A minibinder against a cupin domain protein

The target was a cupin domain-containing protein from Bacillota, possibly one domain of a longer chain, and the starting design was a minibinder of 69 residues. All structures and binding changes described here came from computational prediction, not from experiment.

Target: MSSELFVKLKEVEGLYHRPDWYRPLAYGENIYMDTTYLLPGVELVMGSQKYLEGTERLERVIYTMTGTIEVTHANQTVVVNPHTAFIVPLEPTSPFVVKNNGPEVASYIVCYSPPPHPELNIQRREEMIARYRQNNRPVKSAEEMEQLIANPEEI

Starting design: MVYVYVDIDPRFYFDPEMDKLKDAFIDLMEELKRRLSPEEYAEVRDEAYAEFYRLYRRLAREVERRRRQ

A model of the two together, with the target as the first chain:
Amino acid sequence: MSSELFVKLKEVEGLYHRPDWYRPLAYGENIYMDTTYLLPGVELVMGSQKYLEGTERLERVIYTMTGTIEVTHANQTVVVNPHTAFIVPLEPTSPFVVKNNGPEVASYIVCYSPPPHPELNIQRREEMIARYRQNNRPVKSAEEMEQLIANPEEI
Amino acid sequence: MVYVYVDIDPRFYFDPEMDKLKDAFIDLMEELKRRLSPEEYAEVRDEAYAEFYRLYRRLAREVERRRRQ
């Protein structure tokens, strides 16, 4: 259950989950939403659920906002410019490999259904931030996130 | 500069033992990516992720069992 009905993106803290940063936005009963930020060179592999066998069987819908990403699925690569939607289904036939080959931070909205955090008993953004701090995970203020987005560091 | 992401079981999102295993797998995959051609890496990647998740699930169950004792 969400504790906030309206969330302004640029006021949200960033949380680090190697290798990307994200800003949690909405904690619904059936849908979770965040924004994800891929620094230059970052590659993600999504949708290997057929090998997970149930504990993380969830659908993801992605809507791109900034930057350009390359999405590879079934040995085909598509260049995805901003304002494009795609689905990583529950049981994809092959993984989705998402890569930021560009010089800027690429970002997208991601929605998960069902929410991925039921076992964490986290129902609000503030609770996730507290858990990050308790576990010595990196957290950036909203302003620090805007600085990162504008001036990504090469790693 | 290559970063590899791994979906994990949310129950162990903050578990330090499972976190170490995830980081070790990511380190391995990044090293393989540096050493193999793109075609070879793509083949190894799919197989390695499948095996990692199989082992991850087994280890996650064992960690849960020990914590319940």
């Amino acid at each position: 259950m969400s504790s906030e009905l309206f969330v302004k993106l640029k006021e949200v803290e960033g949380l680090y989950h190697r290798p990307d940063w994200y800003r949690p936005l909405a904690y619904g009963e059936n849908i979770y939403m965040d924004t994800t930020y891929l620094l230059p060179g970052v590659e993600l592999v999504m949708g290997s659920q057929k090998y997970l066998e149930g504990t993380e069987r969830l659908e993801r819908v992605i809507y791109t906002m900034t930057g350009t990403i390359e999405v590879t699925h079934a040995n085909q690569t598509v260049v995805v410019n901003p304002h494009t939607a795609f689905i990583v289904p529950l049981e994809p036939t092959s993984p989705f490999v998402v890569k930021n080959n560009g010089p800027e931070v690429a970002s997208y909205i991601v929605c998960y259904s069902p929410p991925p955090h039921p076992e964490l008993n986290i129902q609000r953004r503030e609770e996730m931030i507290a858990r990050y701090r308790q576990n010595n995970r990196p957290v950036k203020s909203a302003e620090e996130m805007e600085q990162l987005i504008a001036n990504p560091e090469e790693i | 500069m290559v970063y590899v992401y791994v979906d994990i079981d949310p129950r162990f999102y903050f578990d330090p033992e499972m976190d170490k295993l995830k980081d070790a797998f990511i380190d391995l995959m990044e090293e393989l990516k540096r050493r193999l051609s793109p075609e070879e890496y793509a083949e190894v990647r799919d197989e390695a992720y499948a095996e990692f998740y199989r082992l991850y699930r087994r280890l996650a169950r064992e960690v849960e069992r020990r914590r319940r004792q």

The binder laid a short strand alongside a target strand, its Y3 and Y5 making backbone hydrogen bonds with target E43. In the loop that followed, binder F14 rested among target L120, M128, R131 and Y132. The binder's first helix offered acidic side chains to target R18 and R137, while its second lay against target V45, P95 and the loop around Y51. Each variant changed the binder alone and was compared with the working design, the best one up to that point.

1. Changing F to N at position 14, E to P at 30 and Y to L at 41 was predicted to destabilize the complex. No reliable pose emerged. Asparagine would poorly replace a ring packed against target M128 and Y132, while proline would remove a salt bridge to target R18 and could distort the first helix. The starting design was retained.

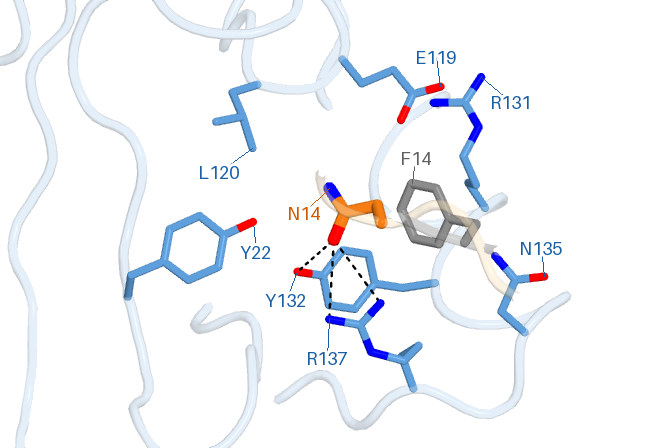
F to N at position 14 near target L120, R131 and Y132, with the old side chain gray, the new one orange and target residues blue. Only one of the repeated predictions is pictured each time, with dashes for its possible hydrogen bonds; some don't hold up in repeat predictions, and the text doesn't count them.

2. With D to S at position 7, F to M at 14, K to Y at 33 and R to K at 45, predicted affinity fell. The binder could not be placed with confidence, so any explanation is tentative. Serine and tyrosine lacked the charges that had paired with target R60 and E43, respectively. The variant was dropped.

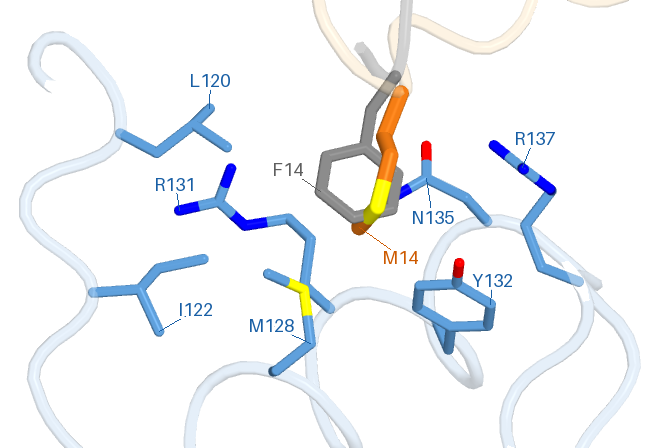
F to M at position 14, with target M128, R131 and Y132.

3. The combination of D to R at position 27, R to K at 45 and A to Y at 50 was predicted to diminish binding, and was set aside. Its pose was uncertain. Arginine at 27 would face target R18 with a like charge where a salt bridge had been, and tyrosine at 50 might crowd target Y51.

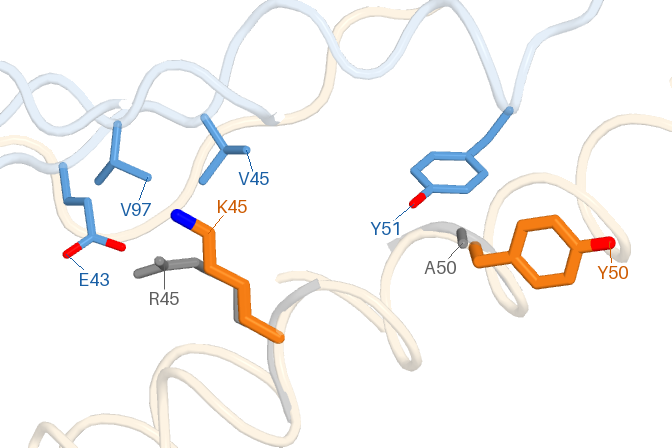
R to K at position 45 and A to Y at 50, laid onto the earlier pose near target E43 and Y51.

4. Changing D to E at position 7, R to K at 11, K to Y at 33 and Y to M at 41 was expected to reduce affinity. Again there was no dependable pose, and nothing was kept. Glutamate preserved the charge that paired with target R60 but may have been too long; losing the bridge from binder K33 to target E43 was another possible cause.

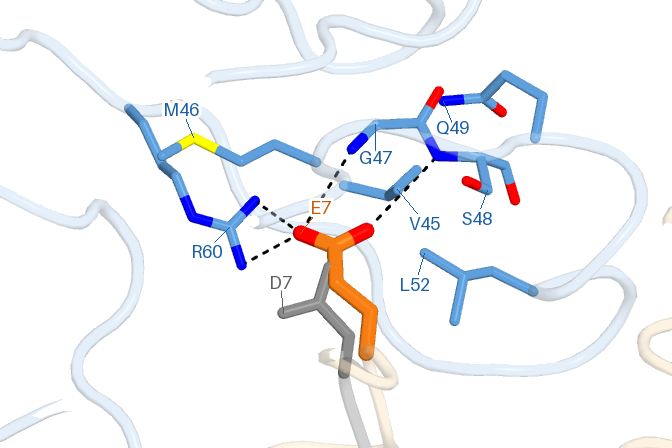
D to E at position 7, with target M46, G47 and R60.

5. M to L at position 1 and V to T at 2 left predicted affinity essentially unchanged. Old and new residues alike only grazed the target around G41, so these modest changes had little to act on. The working design stood.

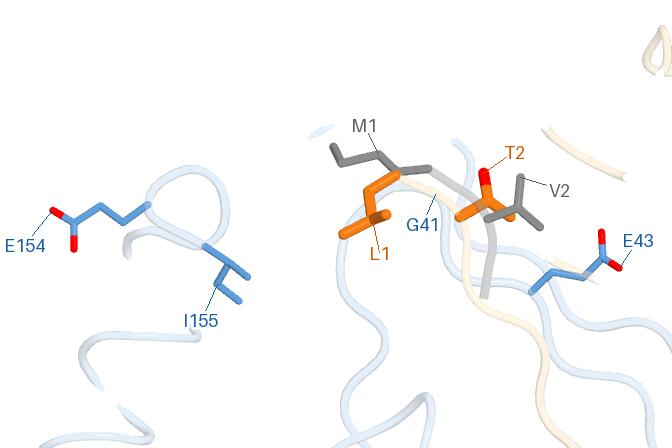
M to L at position 1 and V to T at 2, near target G41 and E43.

6. Changing I to L at position 8 and Y to F at 53 made no appreciable difference to predicted binding. Binder L8 had no consistent contact, and F53 lost target S48 but stayed against Y51 and L52, suggesting that the hydroxyl was dispensable. Neither change was adopted.

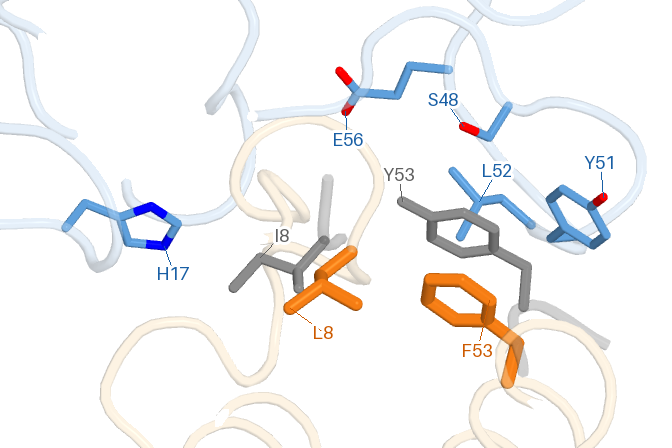
I to L at position 8 and Y to F at 53, with target H17, Y51 and L52.

7. Predicted affinity fell with D to Y at position 7 and D to W at 27, and the variant was discarded. No trustworthy pose was found. Bulky aromatic groups had replaced two carboxylates paired with target R60 and R18, so lost charge pairing and crowding were both plausible causes.

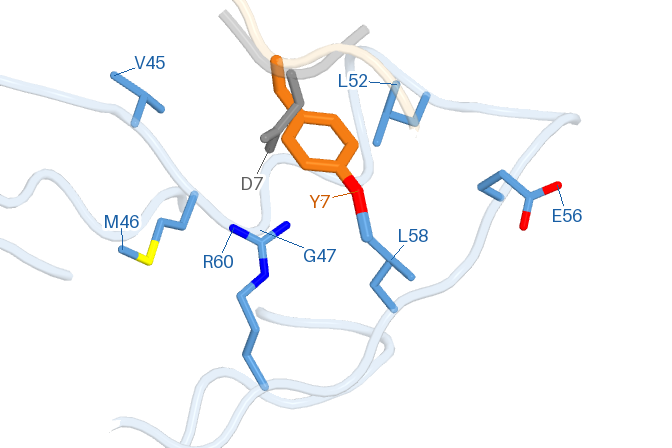
D to Y at position 7, near target M46, L58 and R60.

8. I to L at position 8, R to W at 11 and F to W at 14 gave about the same predicted affinity, though in a different pose. Binder W14 kept only target N135 of the phenylalanine's neighbours, and W11 found no steady partner. New packing of binder L8 against target P116 and H117 may have compensated. The starting design remained in place.

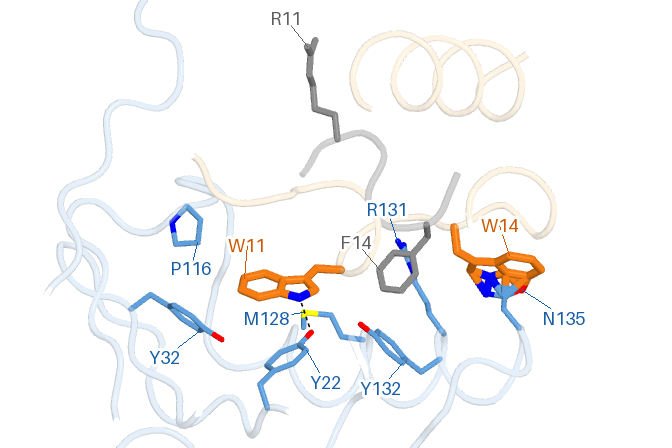
R to W at position 11 and F to W at 14, with target P116, Y132 and N135.

9. Changing V to R at position 2, Y to G at 5 and Y to M at 53 was predicted to stabilize the complex greatly. Binder G5 gave up the tyrosine's packing on target H17, P19 and L44, but made backbone hydrogen bonds to both E43 and V45, and binder D7 added another to target V45. Removing the ring may have let the strands pair more fully, although no change was tested alone. Binder M53 still touched target Y51, while R2 sat near the like charge of target R18. This became the working design.

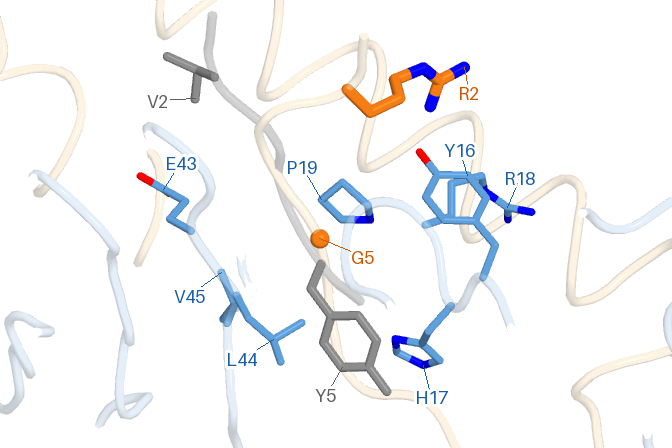
Y to G at position 5 and V to R at 2, with target R18, E43 and V45.

10. Y to E at position 13 and Y to F at 49 were together predicted to boost binding, and both were carried forward. Binder E13 traded packing on target H17 for a salt bridge with R137, a plausible source of the gain. Binder F49 lost hydrogen bonds to the backbone of target G47 and S48 but preserved the packing against V45, G47 and P95.

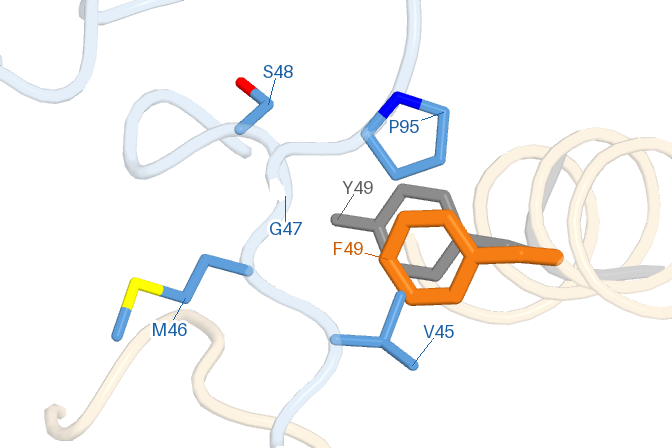
Y to F at position 49, against target V45, G47 and P95.

11. A variant with M to V at position 1, P to M at 10 and R to L at 57 was expected to reduce affinity. The pose shifted. Binder M10 made a backbone hydrogen bond to target H17 instead of resting on P116 as the proline had, and binder R11 lost its bridge to target E56. Those losses may have outweighed the new packing of binder L57 on target L52 and T55. None of the changes was kept.

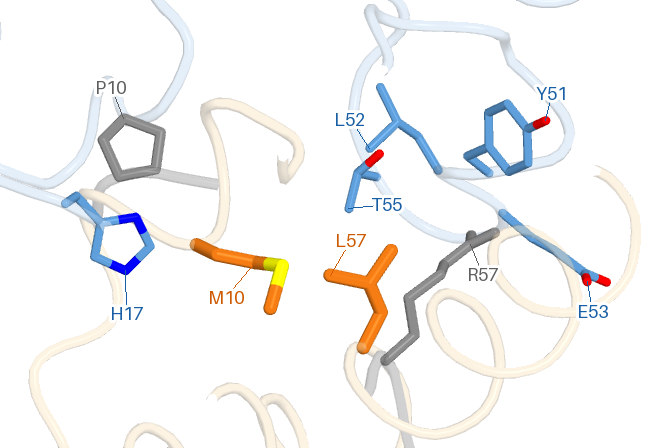
P to M at position 10 and R to L at 57 near target H17, L52 and T55, with the old binder laid onto the new pose.

12. Predicted affinity rose with M to G at position 1, R to K at 2, I to V at 8 and D to Q at 19. The new side chains hardly engaged the target, and binder Q19 forfeited salt bridges to target R18 and R137, so local contacts did not explain the gain. Elsewhere, binder E13 acquired a hydrogen bond to target Y132, and binder Y3 reached target I155. All four changes entered the working design.

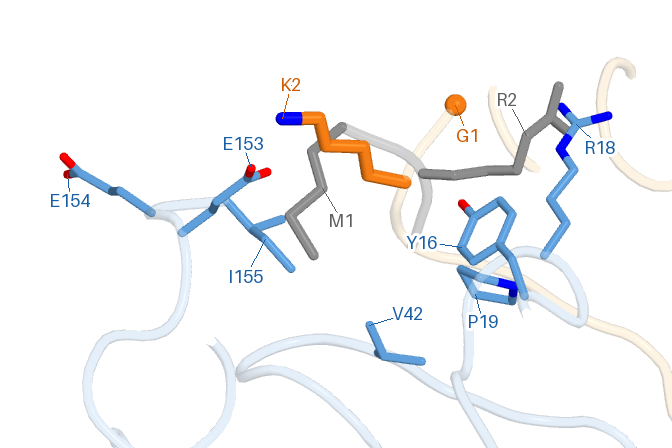
M to G at position 1 and R to K at 2, near target R18, P19 and I155.

13. Y to F at position 3, V to W at 6, R to Y at 57 and R to L at 61 were predicted to diminish binding sharply. Binder F3 kept its backbone bond to target E43 but exchanged G41 and I155 for V42, and W6 met target V45. Positions 57 and 61 lost their hold on target S48 and L52, perhaps loosening the second helix. The variant was abandoned.

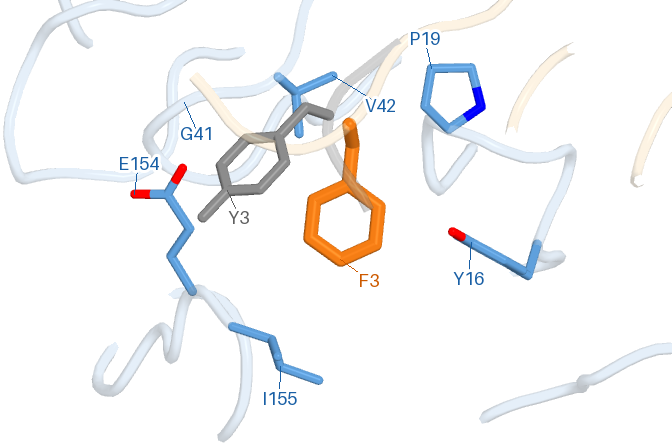
Y to F at position 3, with target G41, V42 and I155.

14. Changing Y to M at position 3 and D to E at 27 was predicted to destabilize the complex. Methionine preserved the tyrosine's contacts, whereas glutamate, despite its identical charge, no longer bridged to target R18. This suggested that side-chain length mattered at 27, though binder E13 also lost contact with target Y132. The working design was unchanged.

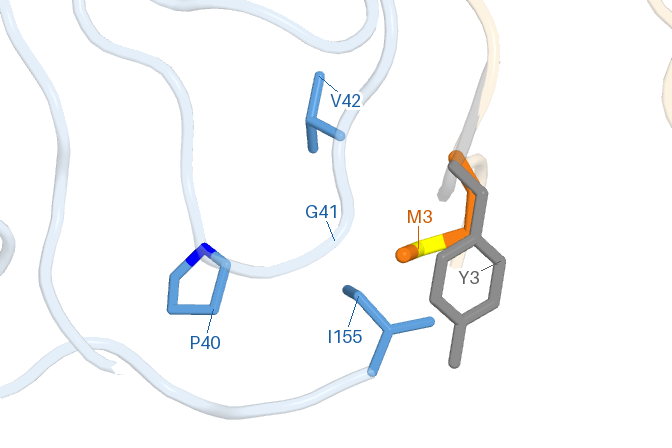
Y to M at position 3, beside target G41 and I155.

15. With E to Y at position 13, F to A at 49 and E to K at 64, predicted affinity fell steeply. Binder Y13 still hydrogen-bonded to target R137 but could not form a salt bridge, and A49 was too small to cover target V45 and P95. New bridges from binder K64 to target E53 and E119 apparently could not make up for this, and the variant was dropped.

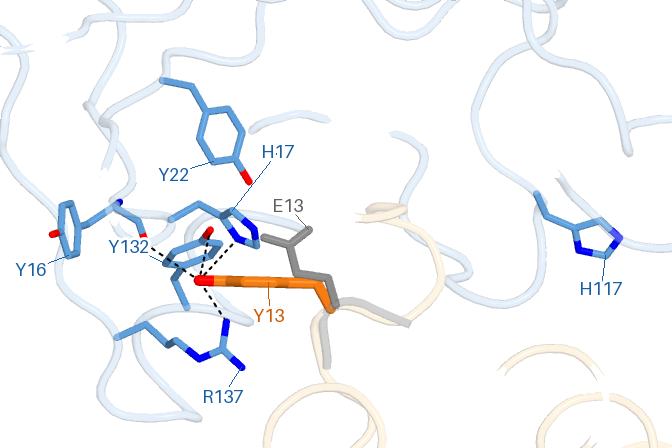
E to Y at position 13, with target H17, Y132 and R137.

16. I to A at position 26, R to E at 45 and R to Y at 57 were expected to enhance affinity. Binder Y57 replaced a hydrogen bond to target S48 with packing on Q49, Y51 and L52. It had found no such seat in variant 13, so any benefit seemed to depend on context. Binder A26 largely withdrew from target R18, and E45 touched target P95 while facing the like charge of E43. The set was carried forward.

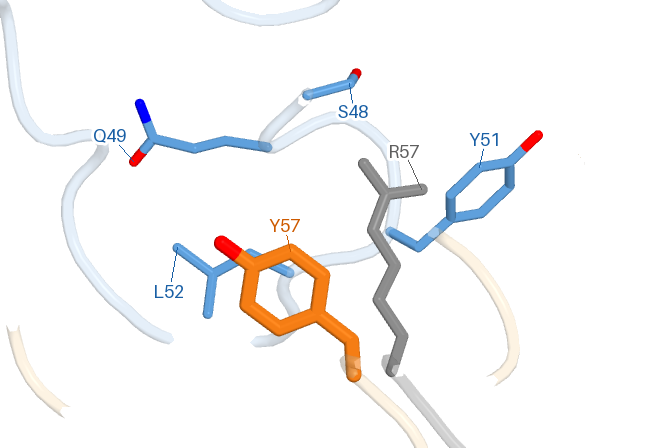
R to Y at position 57, against target Q49, Y51 and L52.

17. K to E at position 20, D to N at 23 and E to R at 45 had little net effect on predicted binding and were not adopted. Positions 20 and 23 made little or no contact. Binder R45 restored the bridge to target E43 but approached the positive K99, so the mixed charges there may have favored neither sign.

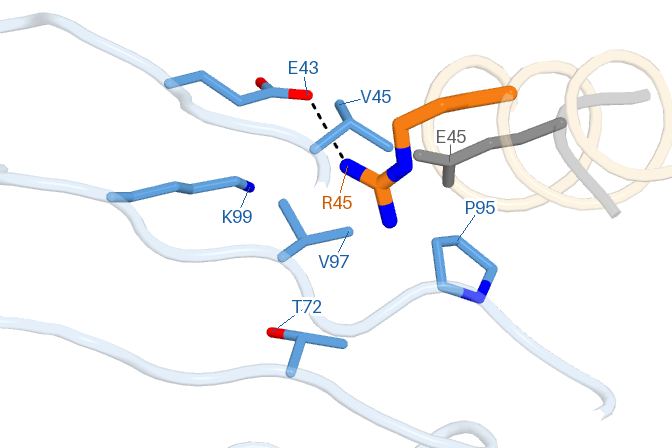
E to R at position 45, near target E43, V97 and K99.

18. Changing K to R at position 2, D to N at 23 and R to E at 61 was predicted to diminish binding. Contacts at 2 and 23 were unaltered, but binder E61 lost the arginine's packing and salt bridge with target E53. That charge reversal was the likeliest cause, though it was not isolated. The working design was retained.

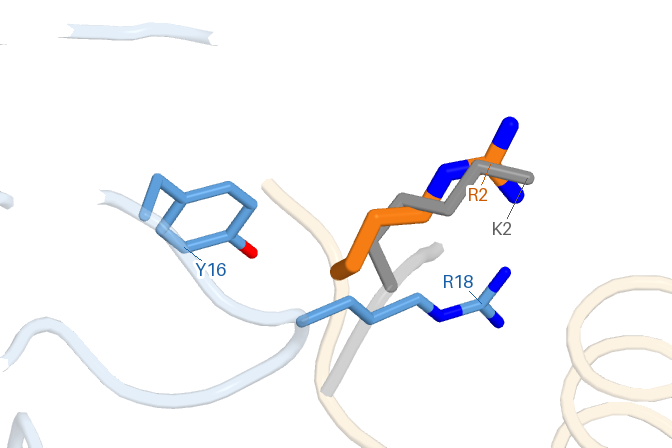
K to R at position 2, beside target Y16 and R18.

Variant 16 was the best overall, with a confidently modelled interface and far stronger predicted binding than the start. It combined the changes of variants 9, 10, 12 and 16.

Final design: GKYVGVDVDPRFEFDPEMQKLKDAFADLMEELKRRLSPEEYAEVEDEAFAEFMRLYYRLAREVERRRRQ

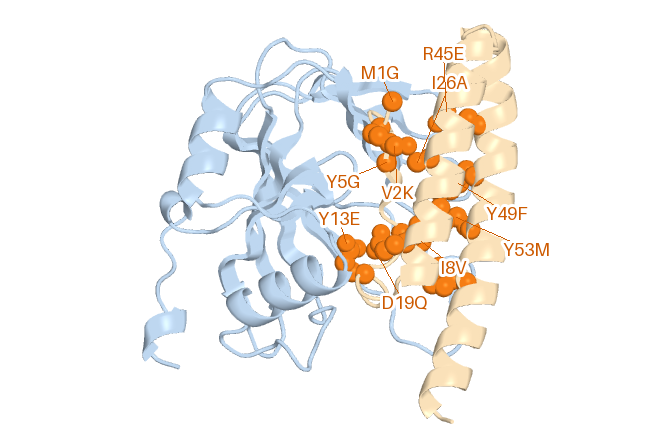
The whole final complex, with the target pale blue, the binder pale orange and side chains that differ from the start as orange spheres.

The predictions favored a binder strand paired through its backbone with target E43, V45 and G47, with glycine at binder position 5. They favored charges matched to their partners: binder D7 with target R60, E13 with R137, D27 and E30 with R18, K33 with E43, and R61 with E53. Packing came from binder P10 on target P116, F14 against M128 and Y132, F49 over V45 and P95, and M53 and Y57 around Y51. Either charge was tolerated at binder position 45.

Because changes came in groups, these preferences remain inferences. The predictions argued against replacing either aspartate at 7 or 27, even with glutamate, giving up the ring at 14 or 49, or removing the charge at 13 or 61.